# Side-chain replacements in a minibinder against a high-potential iron-sulfur protein

A methionine, with a phenylalanine beside it, marked the loop-rich site studied here on a high-potential iron-sulfur protein from Endozoicomonas. The starting binder was a helical protein of 86 residues. All structures and outcomes were computational predictions rather than laboratory measurements.

Target sequence: MDRRRFMQLGLACGLIPLVSLDSKAAPAPTGEVQEDEPQAQGLNYVKKASDASKNSKYVAGSTCQNCMFFQADKNNGCTLFGGRKVEEGGWCVAWAPKPK

Starting binder: SLRARLRVLDAIEAEFARESPPIPDEELSPMQRMIARLIARKFAENAEHYSLEEFGAIVRRHGEALPPIRWAIVRGTRREIRARLQ

In silico complex, binder last:
């Protein structure tokens, strides 16, 4: 009958992550954000906003300098990059105007 | 008021759902979930520093700019605002 089929489930838990554990080898980046980082690529970050002018989500005049997430008082950090420095004249797709 | 911002978020979520099927957080990558959470926290922190209309426009624009995570942004912002009401 259904003798011990349920214990076969345990070994097929499927929790062996296929996620590359190579991410363990790289501590969180420090210093200025680079355009080729996965997080920066995910947000389409560019160091010069003019390079984003053809992005359909680009808003004229928008840069990190006038962005909700930009921290001029904290070494030009961006909260979306853990406070790491970004270019004032840069841009990313998550741009939002600073609160008044 | 924060309650008015909650109503705006509900309206925006309904708009997004009419455009495309909602994407649950479980279908997002860890990076997408982290980005959505960071955005949502800032939206909630600054919610009353924008007019109601500006708040709605900002949320809608992010939904257009970041389609995969727009529902996570709305859900996260709602959660953060509700926490501030308690």
């Amino acid at each position: 009958m259904d003798r011990r089929r349920f214990m076969q489930l345990g070994l097929a838990c499927g929790l062996i992550p296929l996620v590359s554990l190579d991410s363990k080898a790289a501590p969180a980046p420090t210093g200025e954000v680079q355009e080729d980082e996965p997080q920066a690529q995910g947000l389409n970050y560019v160091k010069k906003a003019s390079d984003a002018s053809k992005n359909s989500k680009y808003v004229a005049g928008s840069t990190c300098q006038n962005c909700m997430f930009f921290q001029a008082d904290k070494n030009n950090g961006c909260t979306l990059f853990g406070g790491r420095k970004v270019e004032e004249g840069g841009w990313c797709v998550a741009w939002a105007p600073k609160p008044k | 008021s924060l309650r008015a911002r909650l109503r705006v978020l509900d309206a925006i979520e309904a708009e997004f759902a009419r455009e495309s099927p909602p994407i649950p957080d479980e279908e997002l990558s860890p990076m997408q979930r982290m980005i959505a959470r960071l955005i949502a926290r800032k939206f909630a922190e600054n919610a009353e520093h924008y007019s109601l209309e500006e708040f709605g426009a900002i949320v809608r624009r992010h939904g257009e700019a970041l389609p995969p995570i727009r529902w996570a942004i709305v859900r996260g912002t709602r959660r953060e605002i509700r926490a501030r009401l308690q």

Binder helix 2 lay across the target's M68, F69 and L80, while helix 3 and its flanking loops met the stretch from target V93 to P99. A script chose the replacements, all in the binder. Each variant was built on and compared with the incumbent, the best design up to that point.

## 1. K42→I/R61→E

K42→I/R61→E gave a much worse predicted binder. K42 had rested against target F69 and T79, and R61 had grazed target K57, V59, W91 and W95. The variant could not be docked with confidence, so the loss could not be traced to either the shorter side chain or the charge reversal.

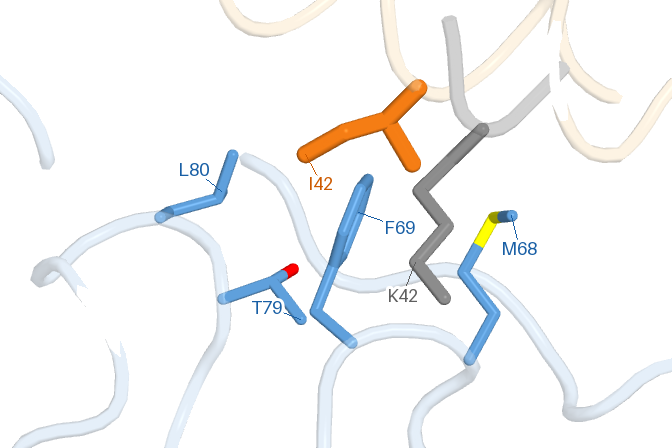
K42→I near target M68, F69, T79 and L80, with the old side chain gray, the new one orange and target residues blue. In every panel, a dashed line is a polar contact in that particular model; some don't hold up in repeat predictions, and the text doesn't count them.

## 2. F16→W

Following F16→W, the modelled complex was about equally stable. Neither ring at this helix 1 position made lasting contact with the target. Elsewhere, binder H49 gained contact with target P99 and binder R61 a hydrogen bond to the target's W95 backbone, but the starting design remained the incumbent.

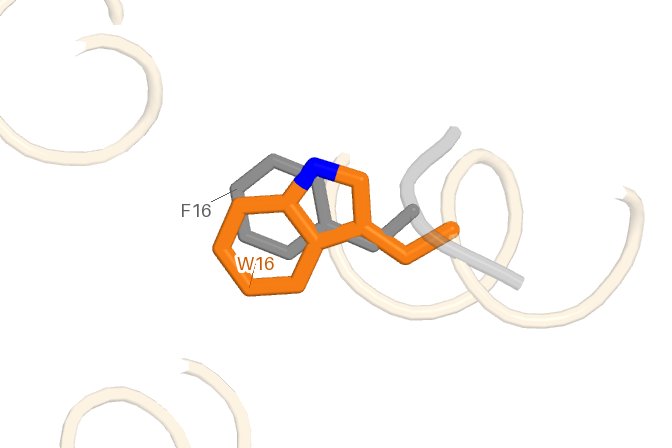
F16→W, with no target residue close enough to be drawn.

## 3. I39→L/L66→N

I39→L/L66→N was predicted to be strongly unfavorable. I39 in helix 2 had touched target F69, and L66, in a loop, had covered target V93 and A94. No reliable binding geometry emerged. Polar asparagine plausibly suited that nonpolar patch poorly, although the altered branching at 39 may also have mattered.

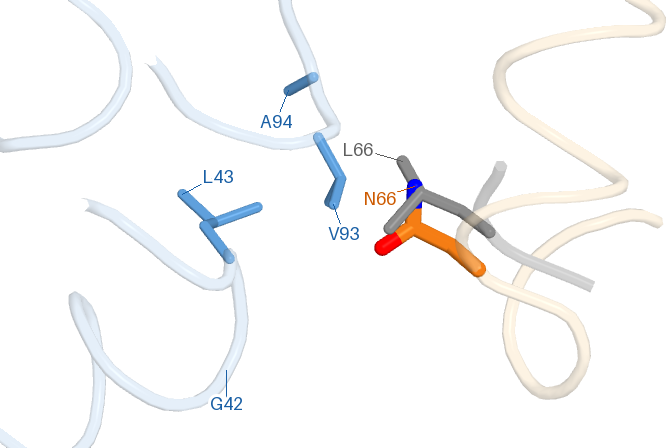
L66→N near target L43, V93 and A94.

## 4. N46→Y/H49→R

N46→Y/H49→R likely made the binder tighter than the incumbent. In helix 2, N46 had reached only target P99, whereas tyrosine spanned both P99 and M68. Arginine settled against P99, which H49 had only brushed. Binder K42 traded target T79 for M68, and binder M31 lost target P38.

Aromatic rings sit well against methionine and proline, as can arginine's long aliphatic stem, so broader coverage may explain the gain. Both replacements were carried forward, their individual shares unresolved.

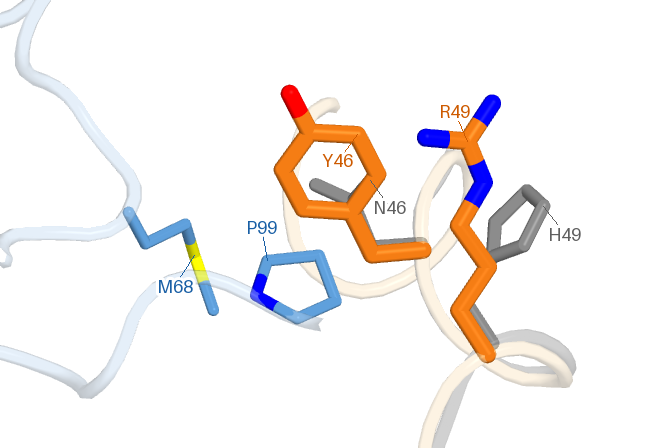
N46→Y/H49→R beside target M68 and P99.

## 5. E26→S/L38→Q

With E26→S/L38→Q, predicted binding held about level. Loop position 26 had no persistent target contact with either side chain. Glutamine at 38 only skimmed target L80, which leucine had pressed against, while binder M31 regained target P38. Neither replacement was kept.

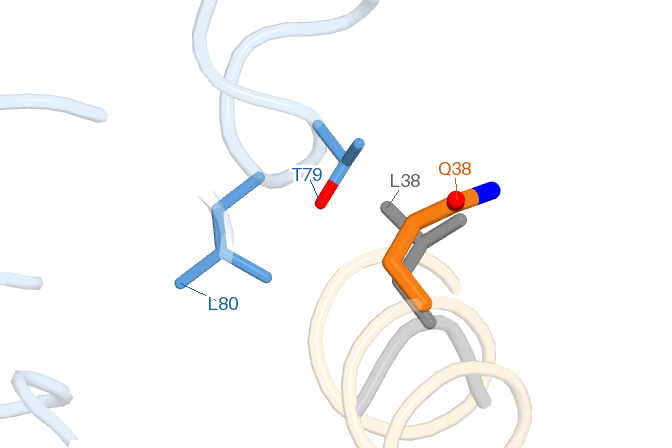
L38→Q near target T79 and L80.

## 6. Y50→W/A65→E

Y50→W/A65→E produced a far poorer binder in the prediction. Y50, in the loop after helix 2, had contacted target M68, K98 and P99 and hydrogen-bonded to the P97 backbone. A65 in helix 3 had adjoined target K57 and V93. The variant's placement was uncertain. Tryptophan lacks tyrosine's hydroxyl and glutamate puts charge near a valine, so either could have been responsible.

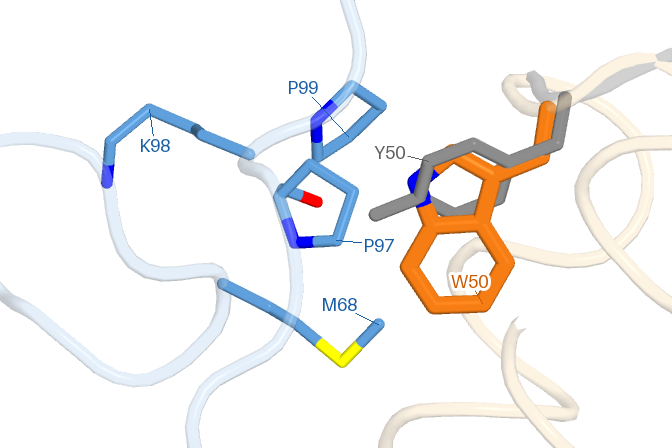
Y50→W, laid onto the earlier design's pose, near target M68, P97, K98 and P99.

## 7. Y50→D/A65→L

After Y50→D/A65→L, the computed complex was much less stable. Aspartate gave up all of the tyrosine's contacts and merely approached target K100, and binder I58 lost target P97. L65 retained target K57 and V93 and added a backbone hydrogen bond to K57. The contacts thus pointed toward the missing tyrosine, though neither replacement was isolated.

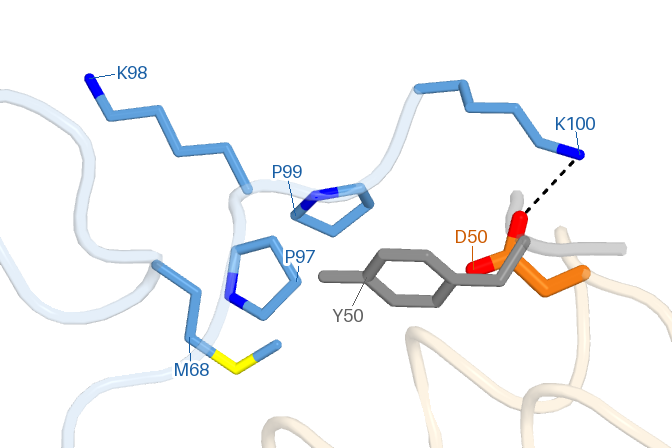
Y50→D near target M68 and P97 through K100.

## 8. R61→K/E64→N

R61→K/E64→N had a strongly unfavorable predicted effect. Both helix 3 positions touched the target only lightly, before and after. Position 61 shifted from target V59, W95 and A96 to K57 and V59, while position 64 stayed near K57. These marginal contacts did not explain so large a loss.

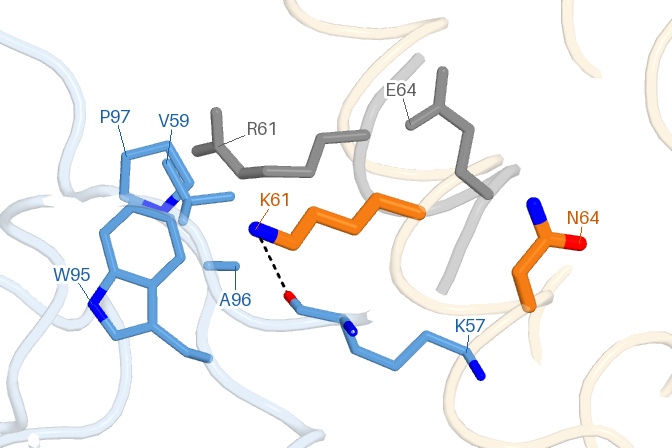
R61→K/E64→N near target K57, V59, W95, A96 and P97.

## 9. L66→R

L66→R likely made the binder far looser than the incumbent. Leucine had covered target V93 and A94, but arginine found no stable partner, and binder Y50 lost target K98. Together with the asparagine in variant 3, this single replacement suggested that the patch needed a nonpolar side chain.

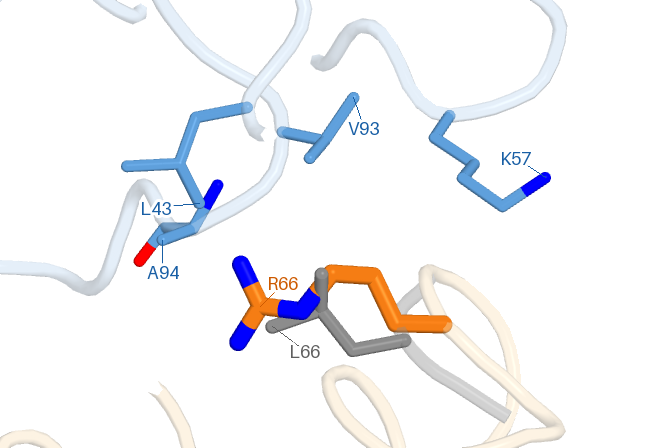
L66→R near target L43, K57, V93 and A94.

## 10. L38→Q

For L38→Q alone, predicted binding was essentially unchanged. Close contact with target L80 again gave way to glancing contacts with F69, T79 and L80, while binder K42 recovered target T79. As in variant 5, this position appeared to tolerate a polar residue. Leucine was retained.

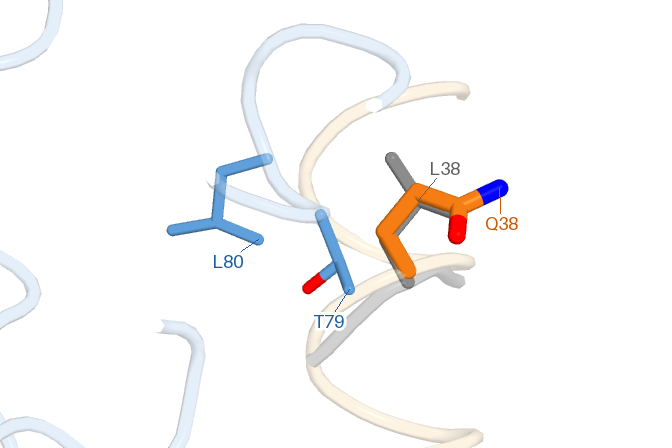
L38→Q beside target T79 and L80.

## 11. M31→A/E64→M

M31→A/E64→M brought little change in predicted binding. Alanine in helix 2 lost the methionine's contact with target Q39, while M64 formed a backbone hydrogen bond with target K57, which glutamate had only grazed. The effects were either small or offsetting, and the incumbent stood.

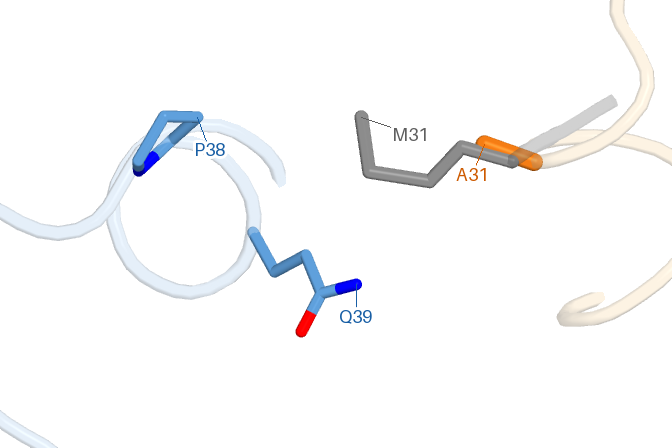
M31→A near target P38 and Q39.

## 12. F43→L

Following F43→L, the modelled complex was more stable. Both side chains at this helix 2 position lay against target M68. Binder I58 gained target A96, while binder Y50 lost target M68 and K98, and binder L66 lost target A94. The smaller leucine may have let the helices seat better, though the contacts alone did not establish why. The replacement was carried forward.

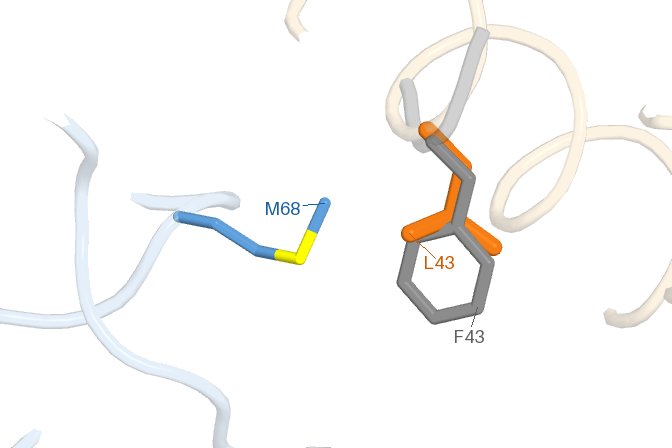
Binder F43→L beside target M68.

## 13. I39→D/Y50→E

I39→D/Y50→E was computed to be highly unfavorable. I39 had met target F69, and Y50 had lain against target P99 while hydrogen-bonding to the P97 backbone. No dependable complex was obtained. Both replacements introduced carboxylates opposite nonpolar rings, where shedding water would probably be costly.

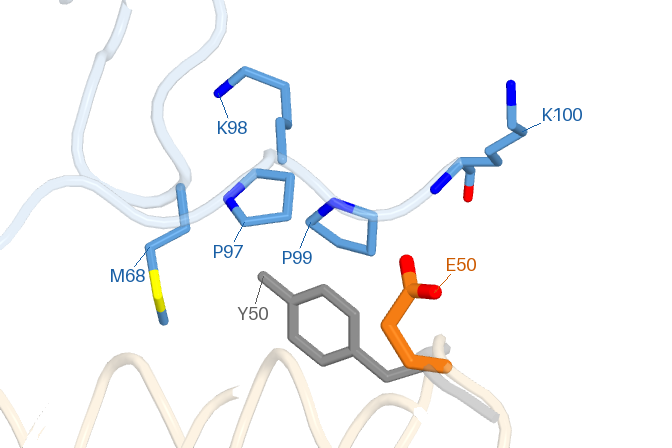
Y50→E, laid onto the earlier design's pose, near target M68 and P97 through K100.

## 14. F16→W/W71→F

F16→W/W71→F likely made the binder tighter, and the variant became the incumbent. Neither position, in helices 1 and 4 respectively, contacted the target consistently before or after, so any benefit was presumably indirect, perhaps through the binder's own fold. F16→W had been neutral in an earlier background, but W71→F was never tested alone.

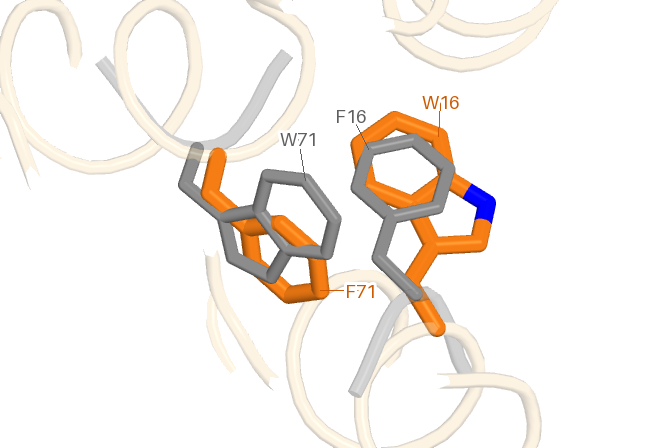
F16→W/W71→F, with no target residue near enough to be shown.

## 15. M31→L/Y50→P

Under M31→L/Y50→P, predicted binding worsened sharply. M31 had touched target P38 and Q39, and Y50 had engaged target P97 and P99. The variant had no trustworthy docked position. Since alanine at 31 had been tolerated in variant 11, proline was the likelier cause, as it could not supply tyrosine's hydrogen bond and would constrain the loop.

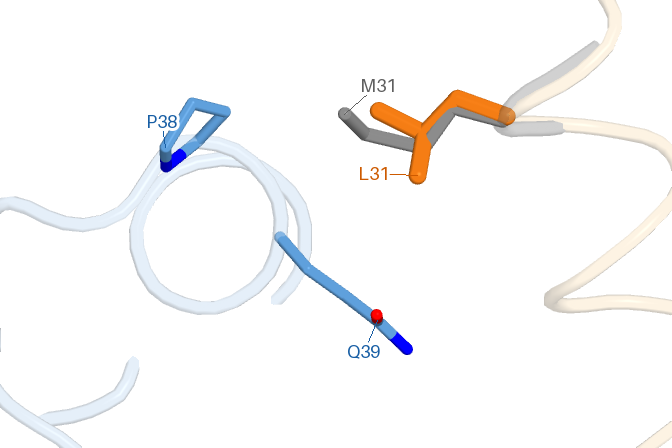
M31→L, laid onto the earlier design's pose, near target P38 and Q39.

## 16. Y46→S/E64→L

Y46→S/E64→L yielded a worse predicted binder. Serine kept target P99 but no longer reached M68. Leucine abolished the salt bridge that E64 had by then formed with target K57. Binder Y50 regained target K98, evidently without making up for these losses, either of which could have contributed.

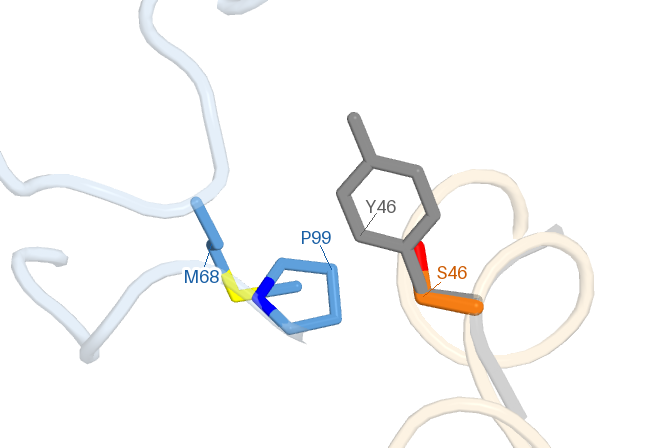
Y46→S near target M68 and P99.

## 17. L43→F

With L43→F, the computed complex was far less stable. Phenylalanine still touched target M68, and binder Y50 regained that residue, but binder I58 lost target A96. This reversal of variant 12 supported a preference for leucine, possibly because the larger ring kept helix 3 from settling against the target.

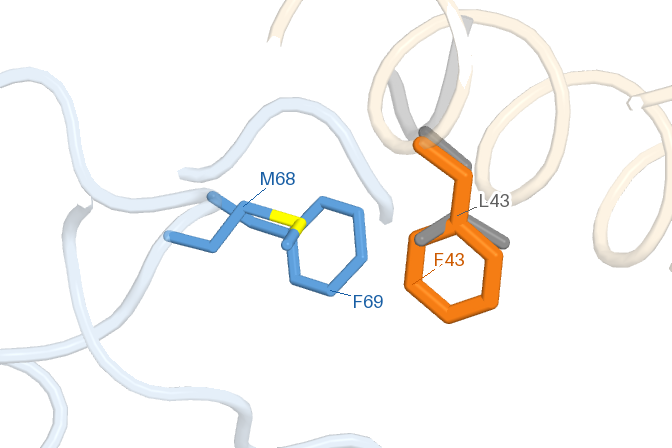
Binder L43→F beside target M68 and F69.

## 18. I39→V/Y46→A

I39→V/Y46→A was strongly unfavorable in the prediction. Valine maintained contact with target F69, but alanine reached only target P99, losing M68. The salt bridge between binder E64 and target K57 also disappeared. The result again fitted a need for a large side chain at 46, although trimming I39 may have added to the loss.

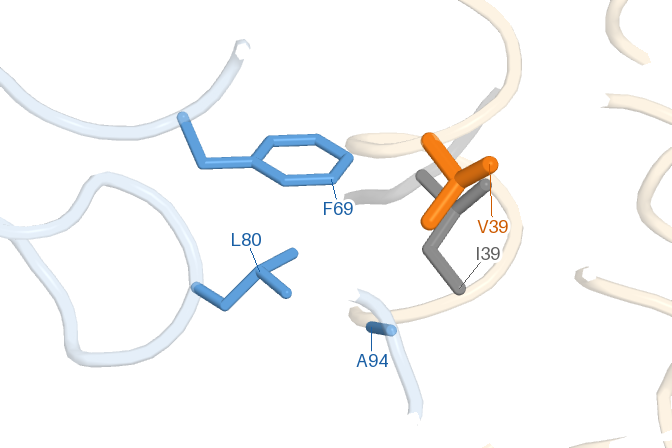
I39→V near target F69, L80 and A94.

## Final design and site preferences

The best design was variant 14, which carried F16→W/F43→L/N46→Y/H49→R/W71→F. It was predicted to bind far better than the starting design, and its modelled interface was of high confidence.

Final binder: SLRARLRVLDAIEAEWARESPPIPDEELSPMQRMIARLIARKLAEYAERYSLEEFGAIVRRHGEALPPIRFAIVRGTRREIRARLQ

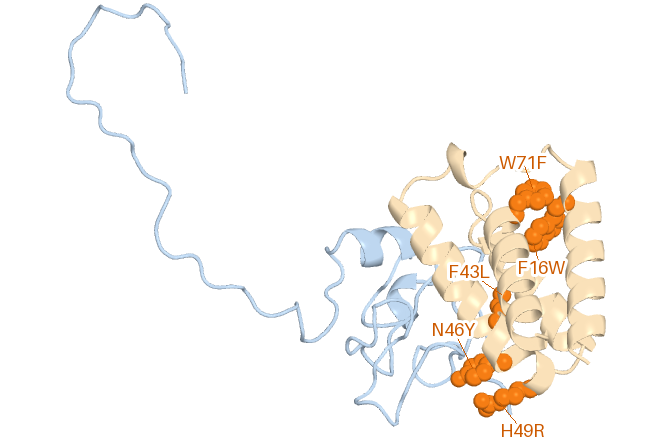
The final complex, with the target pale blue, the binder pale orange and side chains that differ from the start as orange spheres.

The predictions favored nonpolar side chains of suitable size over the target's loops. The clearest evidence, from single replacements, was for leucine rather than phenylalanine at binder position 43, against target M68, and leucine rather than arginine at 66, against target V93.

Paired replacements supported binder Y46 bridging target M68 and P99, R49 alongside P99, Y50 hydrogen-bonding to the P97 backbone, and I39 against F69. In the final model, binder K42 also lay across target M68, F69 and T79, and I58 against target A96 and P97. Helix 3 added polar links, with binder R61 and H62 hydrogen-bonding to the target backbone and E64 pairing with target K57. Binder positions 31 and 38 appeared more permissive.

The predictions argued against polar or charged residues at binder position 66, a bulky ring at 43 and small side chains at 46. They also favored leaving I39, Y50 and R61 intact, since every variant that altered one fared far worse, though always alongside a second replacement.